Side-chain swaps in a nanobody against a bacterial DUF3263 domain-containing protein

Target sequence: MSISQRDQSVLDFERSWWLIPGPKDRAIKEHLSMSATQYYRLLRRLADDPEAEEYDPLTVRRLRRSAGRKAVRRITAEGDQL

Starting nanobody: QVQLVESGGGLVQAGGSLRLSCTASGRTSSIYSVAWFRQAPGKERDRVSAILWKGDSTWYHDSVKGRFTISRDNAKNTVYLQMNSLKPEDTAVYYCAALLRSGEGPYSMKIYWGQGTQVTVSS

Backbone model:
Amino acid sequence: MSISQRDQSVLDFERSWWLIPGPKDRAIKEHLSMSATQYYRLLRRLADDPEAEEYDPLTVRRLRRSAGRKAVRRITAEGDQL
Amino acid sequence: QVQLVESGGGLVQAGGSLRLSCTASGRTSSIYSVAWFRQAPGKERDRVSAILWKGDSTWYHDSVKGRFTISRDNAKNTVYLQMNSLKPEDTAVYYCAALLRSGEGPYSMKIYWGQGTQVTVSS
Repeated sequence: MSISQRDQSVLDFERSWWLIPGPKDRAIKEHLSMSATQYYRLLRRLADDPEAEEYDPLTVRRLRRSAGRKAVRRITAEGDQL
Repeated sequence: QVQLVESGGGLVQAGGSLRLSCTASGRTSSIYSVAWFRQAPGKERDRVSAILWKGDSTWYHDSVKGRFTISRDNAKNTVYLQMNSLKPEDTAVYYCAALLRSGEGPYSMKIYWGQGTQVTVSS
């Protein structure tokens, strides 16, 4: 079983958005046609989904760590290397 | 598939300048954007700057705005990072990365990394 194409695209975007110039929220709307609120809600669900972890282990494990550490200060802002 | 090769790193005194180059080969027509990253010893990798492969969009980290300029020459499949007014804290291995369109779905892209080039800024 595998996650939907939308869920795959959300994870692919989370893995790669930092190569796109400009604000993340603008890129979310442009590339995924969803609001930032909807996007982060999907990420939170995917962080706990075993099939999502099978699809992209590194991204999902990183998301799970930051959910437990809020304060990891947005891995995306400065600490996300992958 | 694309291969990226960085060049232009080296040792320079504070206040000096270097220009890094990132040259792409392979499926360069699929490149969407290119970004520069840097990683100092014992630190996490930081995004420095990014540019779209087509269009005018660029991005800079606040710590480099006004000092670094990203540009591209698509005829040479090359992205440049002009680094002026260098400071010791700019010392790092600099990596380029390319985001390529790769398939179907609302968003399908892959990341390719270069090998890195060392920049050392002495005081």

The site centres on a target helix carrying Ser9, Asp12, Phe13, Arg15, Ser16, Trp18 and Leu19, the following loop at Ile20 and Pro21, and nearby His31 and Leu32. All structures and binding effects here are computed, not measured. Numbering runs sequentially along each chain, not by an antibody scheme. Each trial swaps binder residues in the working design, the best so far.

Q: Ser57 in CDR2 rests against target Pro21. Tyr107 in CDR3 covers target Ser9, Asp12, Phe13, Ile20, His31 and Leu32, hydrogen bonding to Ser9 and Ser16. Is Ser57Glu with Tyr107Trp predicted to strengthen or weaken binding?

A: Predicted to strengthen it, and both swaps join the working design. Glu57 adds a salt bridge to target Arg26 and a hydrogen bond to the Gly22 backbone. Trp107 keeps the tyrosine's contacts except Leu32. The charge pair or the broader ring may help, but neither is tested alone.

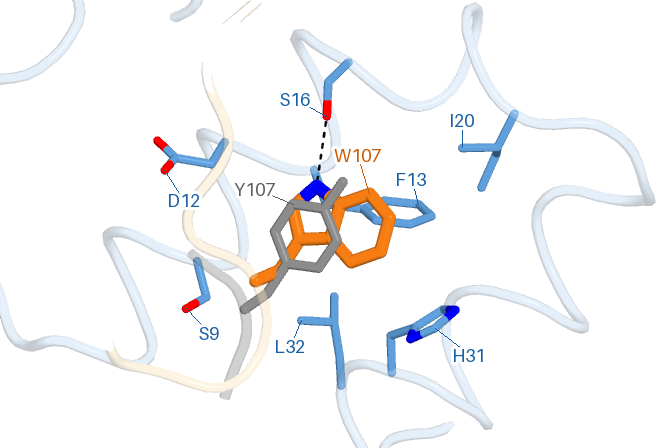
Tyr107Trp near target Phe13, Ser16 and His31, with the old side chain gray, the new one orange and target residues blue. The close-ups each come from a single predicted structure, whose polar contacts are dashed; the text goes by what most predictions agree on, which may be fewer bonds.

Q: In CDR3, Gly105 grazes target Gln5 and Ser9, and Tyr112 grazes target Leu82. Is the Gly105His, Tyr112Arg variant predicted to bind more strongly?

A: No, it is predicted to bind more weakly. His105 hydrogen bonds to target Gln8, Ser9, Asp12 and Tyr55, but Arg112 finds no lasting partner, binder Pro106 loses its packing and Glu57 loses its bond to target Gly22. Accommodating histidine may displace the loop.

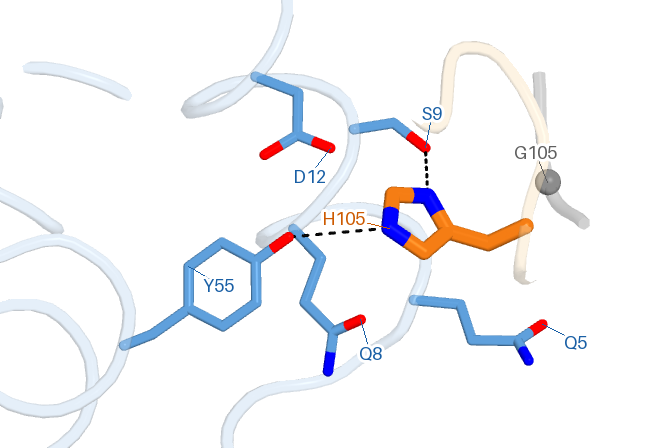
Gly105His near target Gln5, Gln8, Ser9, Asp12 and Tyr55.

Q: Ala97 and Ile111 in CDR3 both touch target Leu19, and Ile111 also meets target Arg15 and Ser16. In which direction does Ala97Met with Ile111Gln shift affinity?

A: Downward; predicted affinity drops sharply, and no reliable bound arrangement emerges. Added bulk or polarity may spoil the hydrophobic fit around target Leu19.

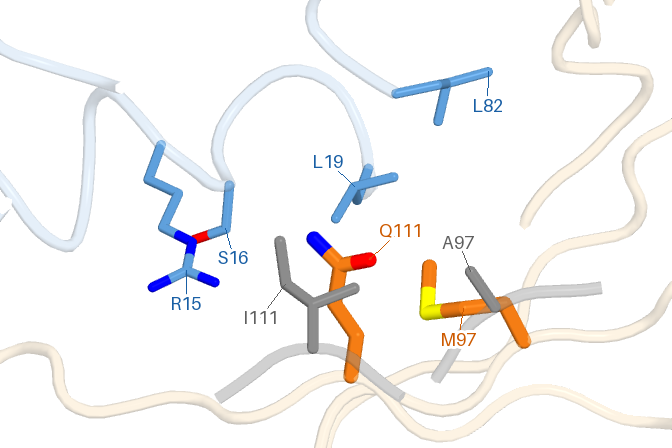
Ala97Met and Ile111Gln near target Arg15, Ser16 and Leu19.

Q: Leu52 in CDR2 lies against target Pro21, and Tyr112 skims target Leu82. With Leu52Gln and Tyr112Gly, does the binder hold on any differently?

A: Yes, its modelled hold is far weaker. Gln52 still meets target Pro21 and Gly112 has no steady contact, while target Ser9 loses its packing with binder Pro106 and its hydrogen bond to Trp107. Glutamine may suit the proline ring poorly, or glycine may loosen CDR3.

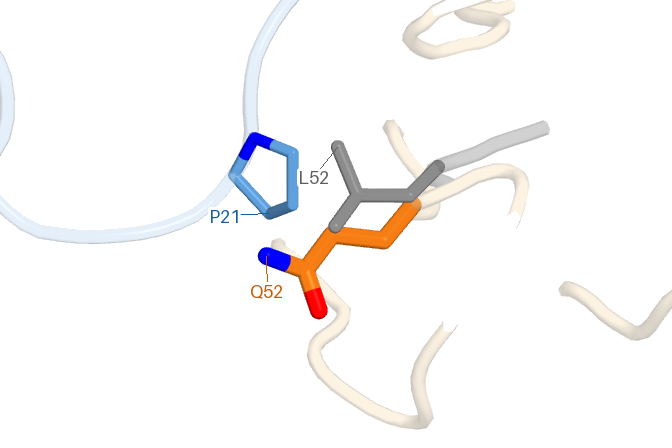
Leu52Gln beside target Pro21.

Q: Ser33 in CDR1 hydrogen bonds to the target's Leu19 backbone and touches its Ile20. Is Ser33Trp predicted to strengthen or weaken binding?

A: Predicted to weaken it greatly, leaving the binder's placement uncertain. Tryptophan removes the hydroxyl and probably cannot fit so close to the target backbone.

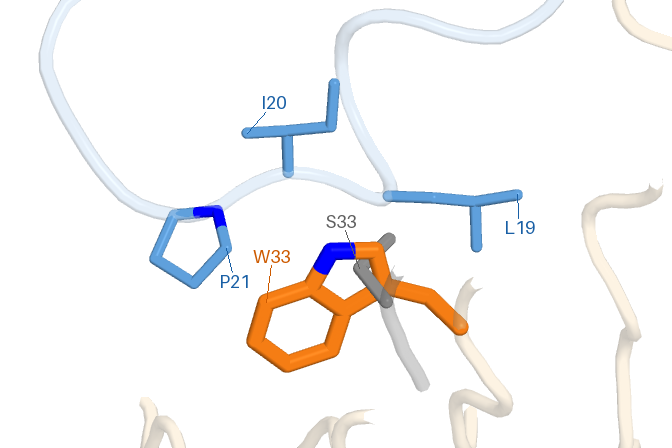
Ser33Trp near target Leu19, Ile20 and Pro21.

Q: Glu57 contacts target Pro21, Gly22 and Arg26, while Tyr112 brushes target Leu82. Is the Glu57Trp, Tyr112Ile variant predicted to bind more strongly?

A: No, predicted binding is much weaker. Trp57 leans on target Pro21 and Arg26 without the salt bridge or hydrogen bond, and Ile112 makes no stable contact. Losing the charge pair is a plausible cost, though losing Tyr112 may also matter.

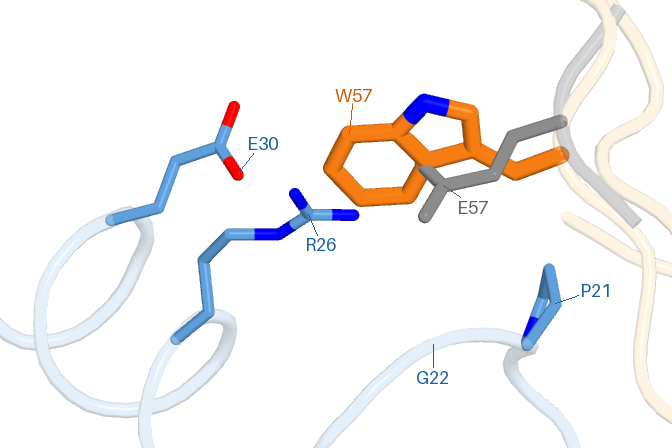
Glu57Trp near target Pro21, Gly22, Arg26 and Glu30.

Q: Ala50 in CDR2 touches target Pro21. In which direction does Ala50Asn shift affinity?

A: Upward; predicted affinity rises, and Asn50 joins the working design. It hydrogen bonds to the target backbone at Trp18 and Ile20 and nestles against Leu19, Ile20 and Pro21. Pairing an amide with this backbone seems to outweigh the losses: binder Arg47 and Glu57 give up bonds to target Trp18 and Gly22, and Ser33 no longer touches target Ile20.

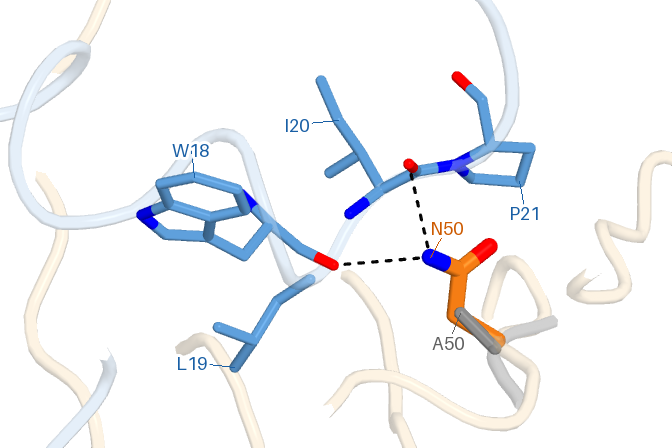
Ala50Asn near target Trp18, Leu19, Ile20 and Pro21.

Q: Tyr32 in CDR1 touches target Ile20, and Trp107 covers the target patch around Asp12, Phe13 and His31. With Tyr32Phe and Trp107Glu, does the binder hold on any differently?

A: Yes, it is expected to lose much of its hold, and no dependable complex is found. Glutamate removes the aromatic surface and brings negative charge near target Asp12, a likely cause, although Phe32 may contribute.

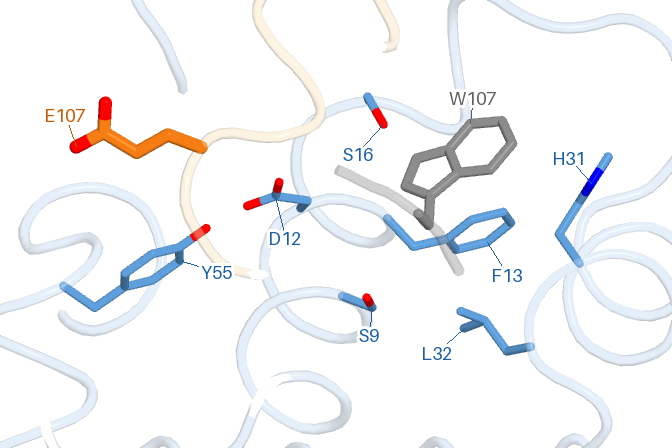
Trp107Glu overlaid on the earlier design's pose, near target Asp12, Phe13 and His31.

Q: Glu57 touches target Pro21 and pairs with its Arg26, while Leu99 in CDR3 meets target Ser16 and Leu19. Is Glu57Asp with Leu99Val predicted to strengthen or weaken binding?

A: Predicted to weaken it severely, with no trustworthy placement. Both swaps keep the chemistry but shorten the side chain, so either may fall short of its partners.

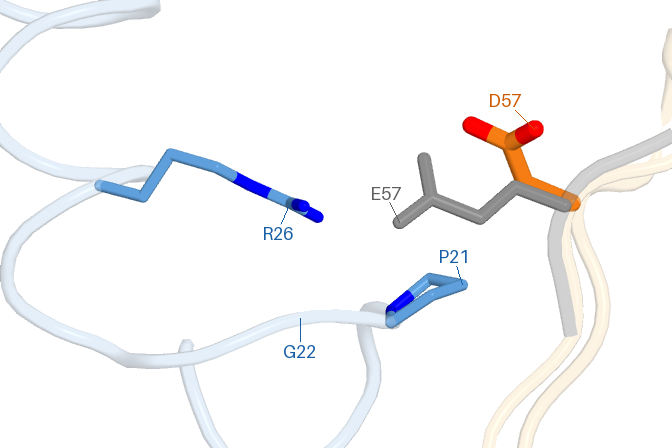
Glu57Asp overlaid on the earlier design's pose, near target Pro21, Gly22 and Arg26.

Q: Ser33 hydrogen bonds to the backbone of target Leu19. Is the Ser33Thr variant predicted to bind more strongly?

A: No, it is predicted to bind far more weakly. Thr33 keeps the bond, and binder Arg47 regains its bond to target Trp18, so the contacts do not explain the drop. Perhaps even an extra methyl crowds this spot.

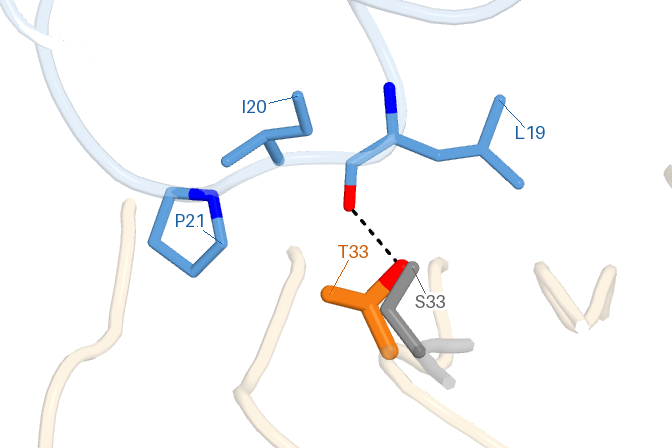
Ser33Thr near target Leu19, Ile20 and Pro21.

Q: Leu99 sits against target Ser16 and Leu19, and Pro106 in CDR3 against target Ser9. In which direction does Leu99Met with Pro106Tyr shift affinity?

A: Downward; computed affinity falls steeply, and the complex cannot be modelled reliably. CDR3 may need proline's rigidity, leucine's branched shape, or both.

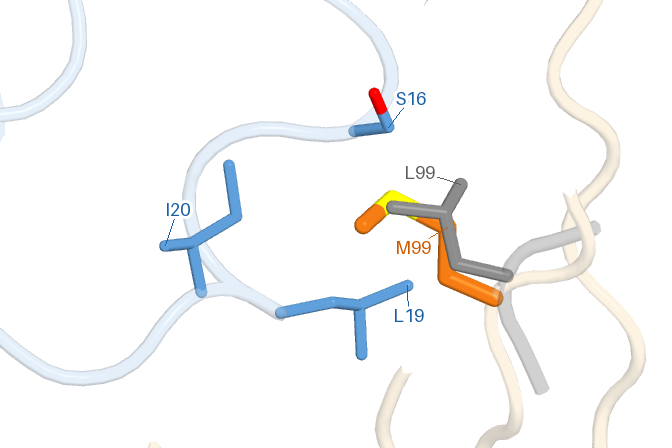
Leu99Met near target Ser16, Leu19 and Ile20.

Q: Thr58 in CDR2 grazes target Pro21, and Ile111 lies across target Arg15, Ser16 and Leu19. With Thr58Arg and Ile111Ser, does the binder hold on any differently?

A: Yes, its predicted hold is much poorer. Arg58 remains peripheral, while Ser111 only just reaches target Leu19. Lost hydrophobic packing on the helix is the likelier explanation.

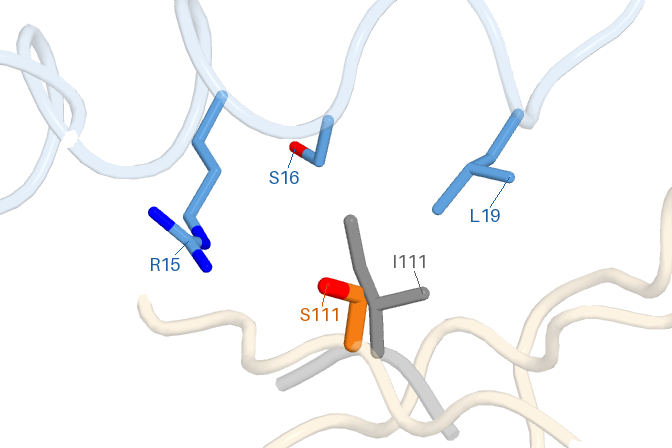
Ile111Ser near target Arg15, Ser16 and Leu19.

Q: Lys110 in CDR3 makes glancing contact with target Arg15. Is Lys110Arg predicted to strengthen or weaken binding?

A: Neither; predicted binding stays about the same, and the working design keeps lysine. Arg110 has no steady target partner, so exchanging positive side chains here probably matters little.

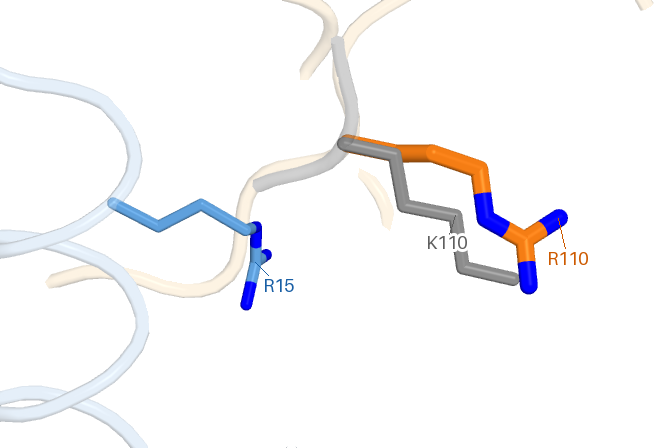
Lys110Arg beside target Arg15.

Q: Pro106 touches target Ser9, and the backbone of Met109 in CDR3 hydrogen bonds to target Asp12 and Arg15. Is the Pro106Leu, Met109Thr variant predicted to bind more strongly?

A: No, modelled binding is far weaker. Leu106 merely brushes target His31, and Thr109 bonds to target Ser16 instead. Despite some gains elsewhere, binder Asn50 loses target Ile20, suggesting that an altered CDR3 shifts how the binder sits.

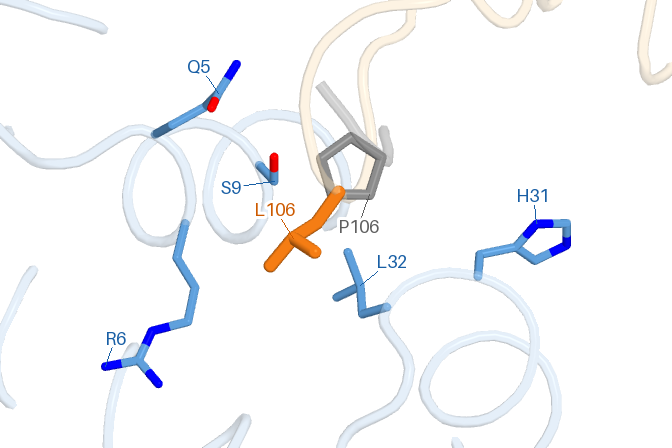
Pro106Leu near target Ser9, His31 and Leu32.

Q: Met109 bonds through its backbone to target Asp12 and Arg15, and Ile111 covers target Arg15, Ser16 and Leu19. In which direction does Met109Tyr with Ile111Trp shift affinity?

A: Downward; predicted affinity drops greatly, with no convincing bound structure. The large rings may not fit against the helix.

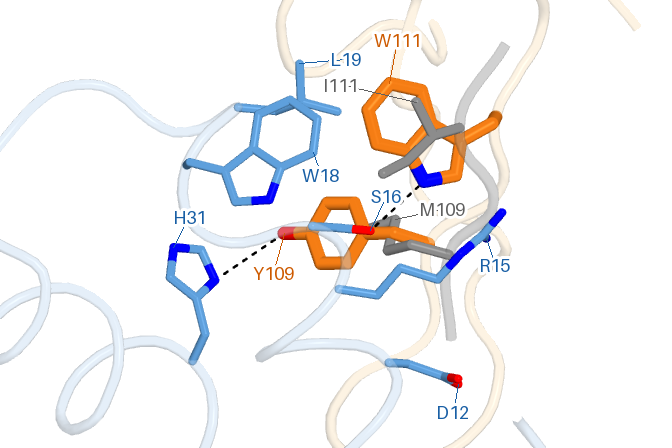
Met109Tyr and Ile111Trp near target Asp12, Arg15, Ser16 and Leu19.

Q: Trp107 spans target Ser9, Asp12, Phe13, Ile20 and His31, with hydrogen bonds to Ser9 and Ser16. With Trp107Gln, does the binder hold on any differently?

A: Yes, it is predicted to lose much of its hold. Gln107 makes only a backbone hydrogen bond to target Asp12. Some contacts appear elsewhere, but binder Asn50 leaves target Ile20 and Pro106 leaves target Ser9. The aromatic ring probably anchors the interface.

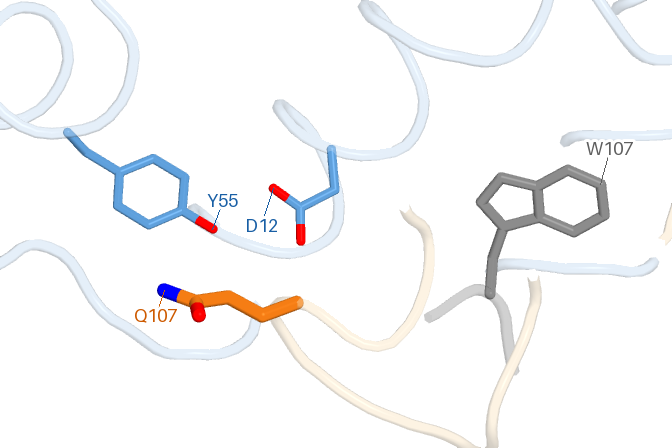
Trp107Gln near target Asp12 and Tyr55, with the old binder overlaid on the new pose.

Q: Gly105 lightly touches target Gln5 and Ser9. Is Gly105Met predicted to strengthen or weaken binding?

A: Predicted to weaken it. Met105 makes the same faint contacts, which leaves the result unexplained. Since the histidine variant also fares worse, the loop may favor glycine's backbone freedom.

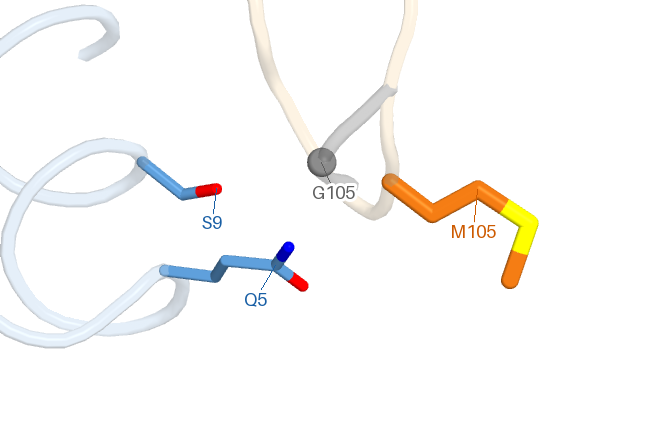
Gly105Met near target Gln5 and Ser9.

The best design carries Ala50Asn, Ser57Glu and Tyr107Trp. It has a confidently modelled interface and is predicted to bind better than the starting nanobody.

Final sequence: QVQLVESGGGLVQAGGSLRLSCTASGRTSSIYSVAWFRQAPGKERDRVSNILWKGDETWYHDSVKGRFTISRDNAKNTVYLQMNSLKPEDTAVYYCAALLRSGEGPWSMKIYWGQGTQVTVSS

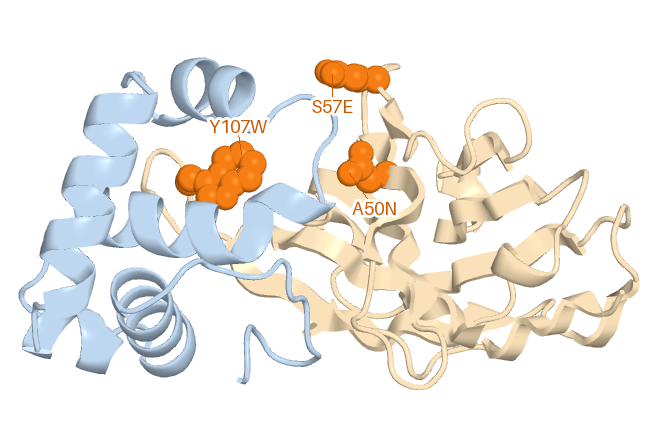
The final complex, with the target pale blue, the binder pale orange and the side chains changed from the start as orange spheres.

Against this target, the predictions favor an aromatic ring at binder position 107 over target Phe13, asparagine at 50 to bond with the target backbone, and serine at 33. Glutamate at 57, reaching target Arg26, also looks favorable, though it is never changed alone. Paired swaps suggest keeping binder Ala97, Leu99 and Ile111 as a hydrophobic surround for target Leu19, Leu52 against target Pro21, and Pro106 and Met109 along the helix.

The predictions disfavor larger side chains at binder positions 33 and 105, glutamine or glutamate at 107, and probably polar or bulky replacements at 111. Extra hydrogen bonds and conservative swaps do not guarantee good predicted binding: the existing fit appears to need preserving too.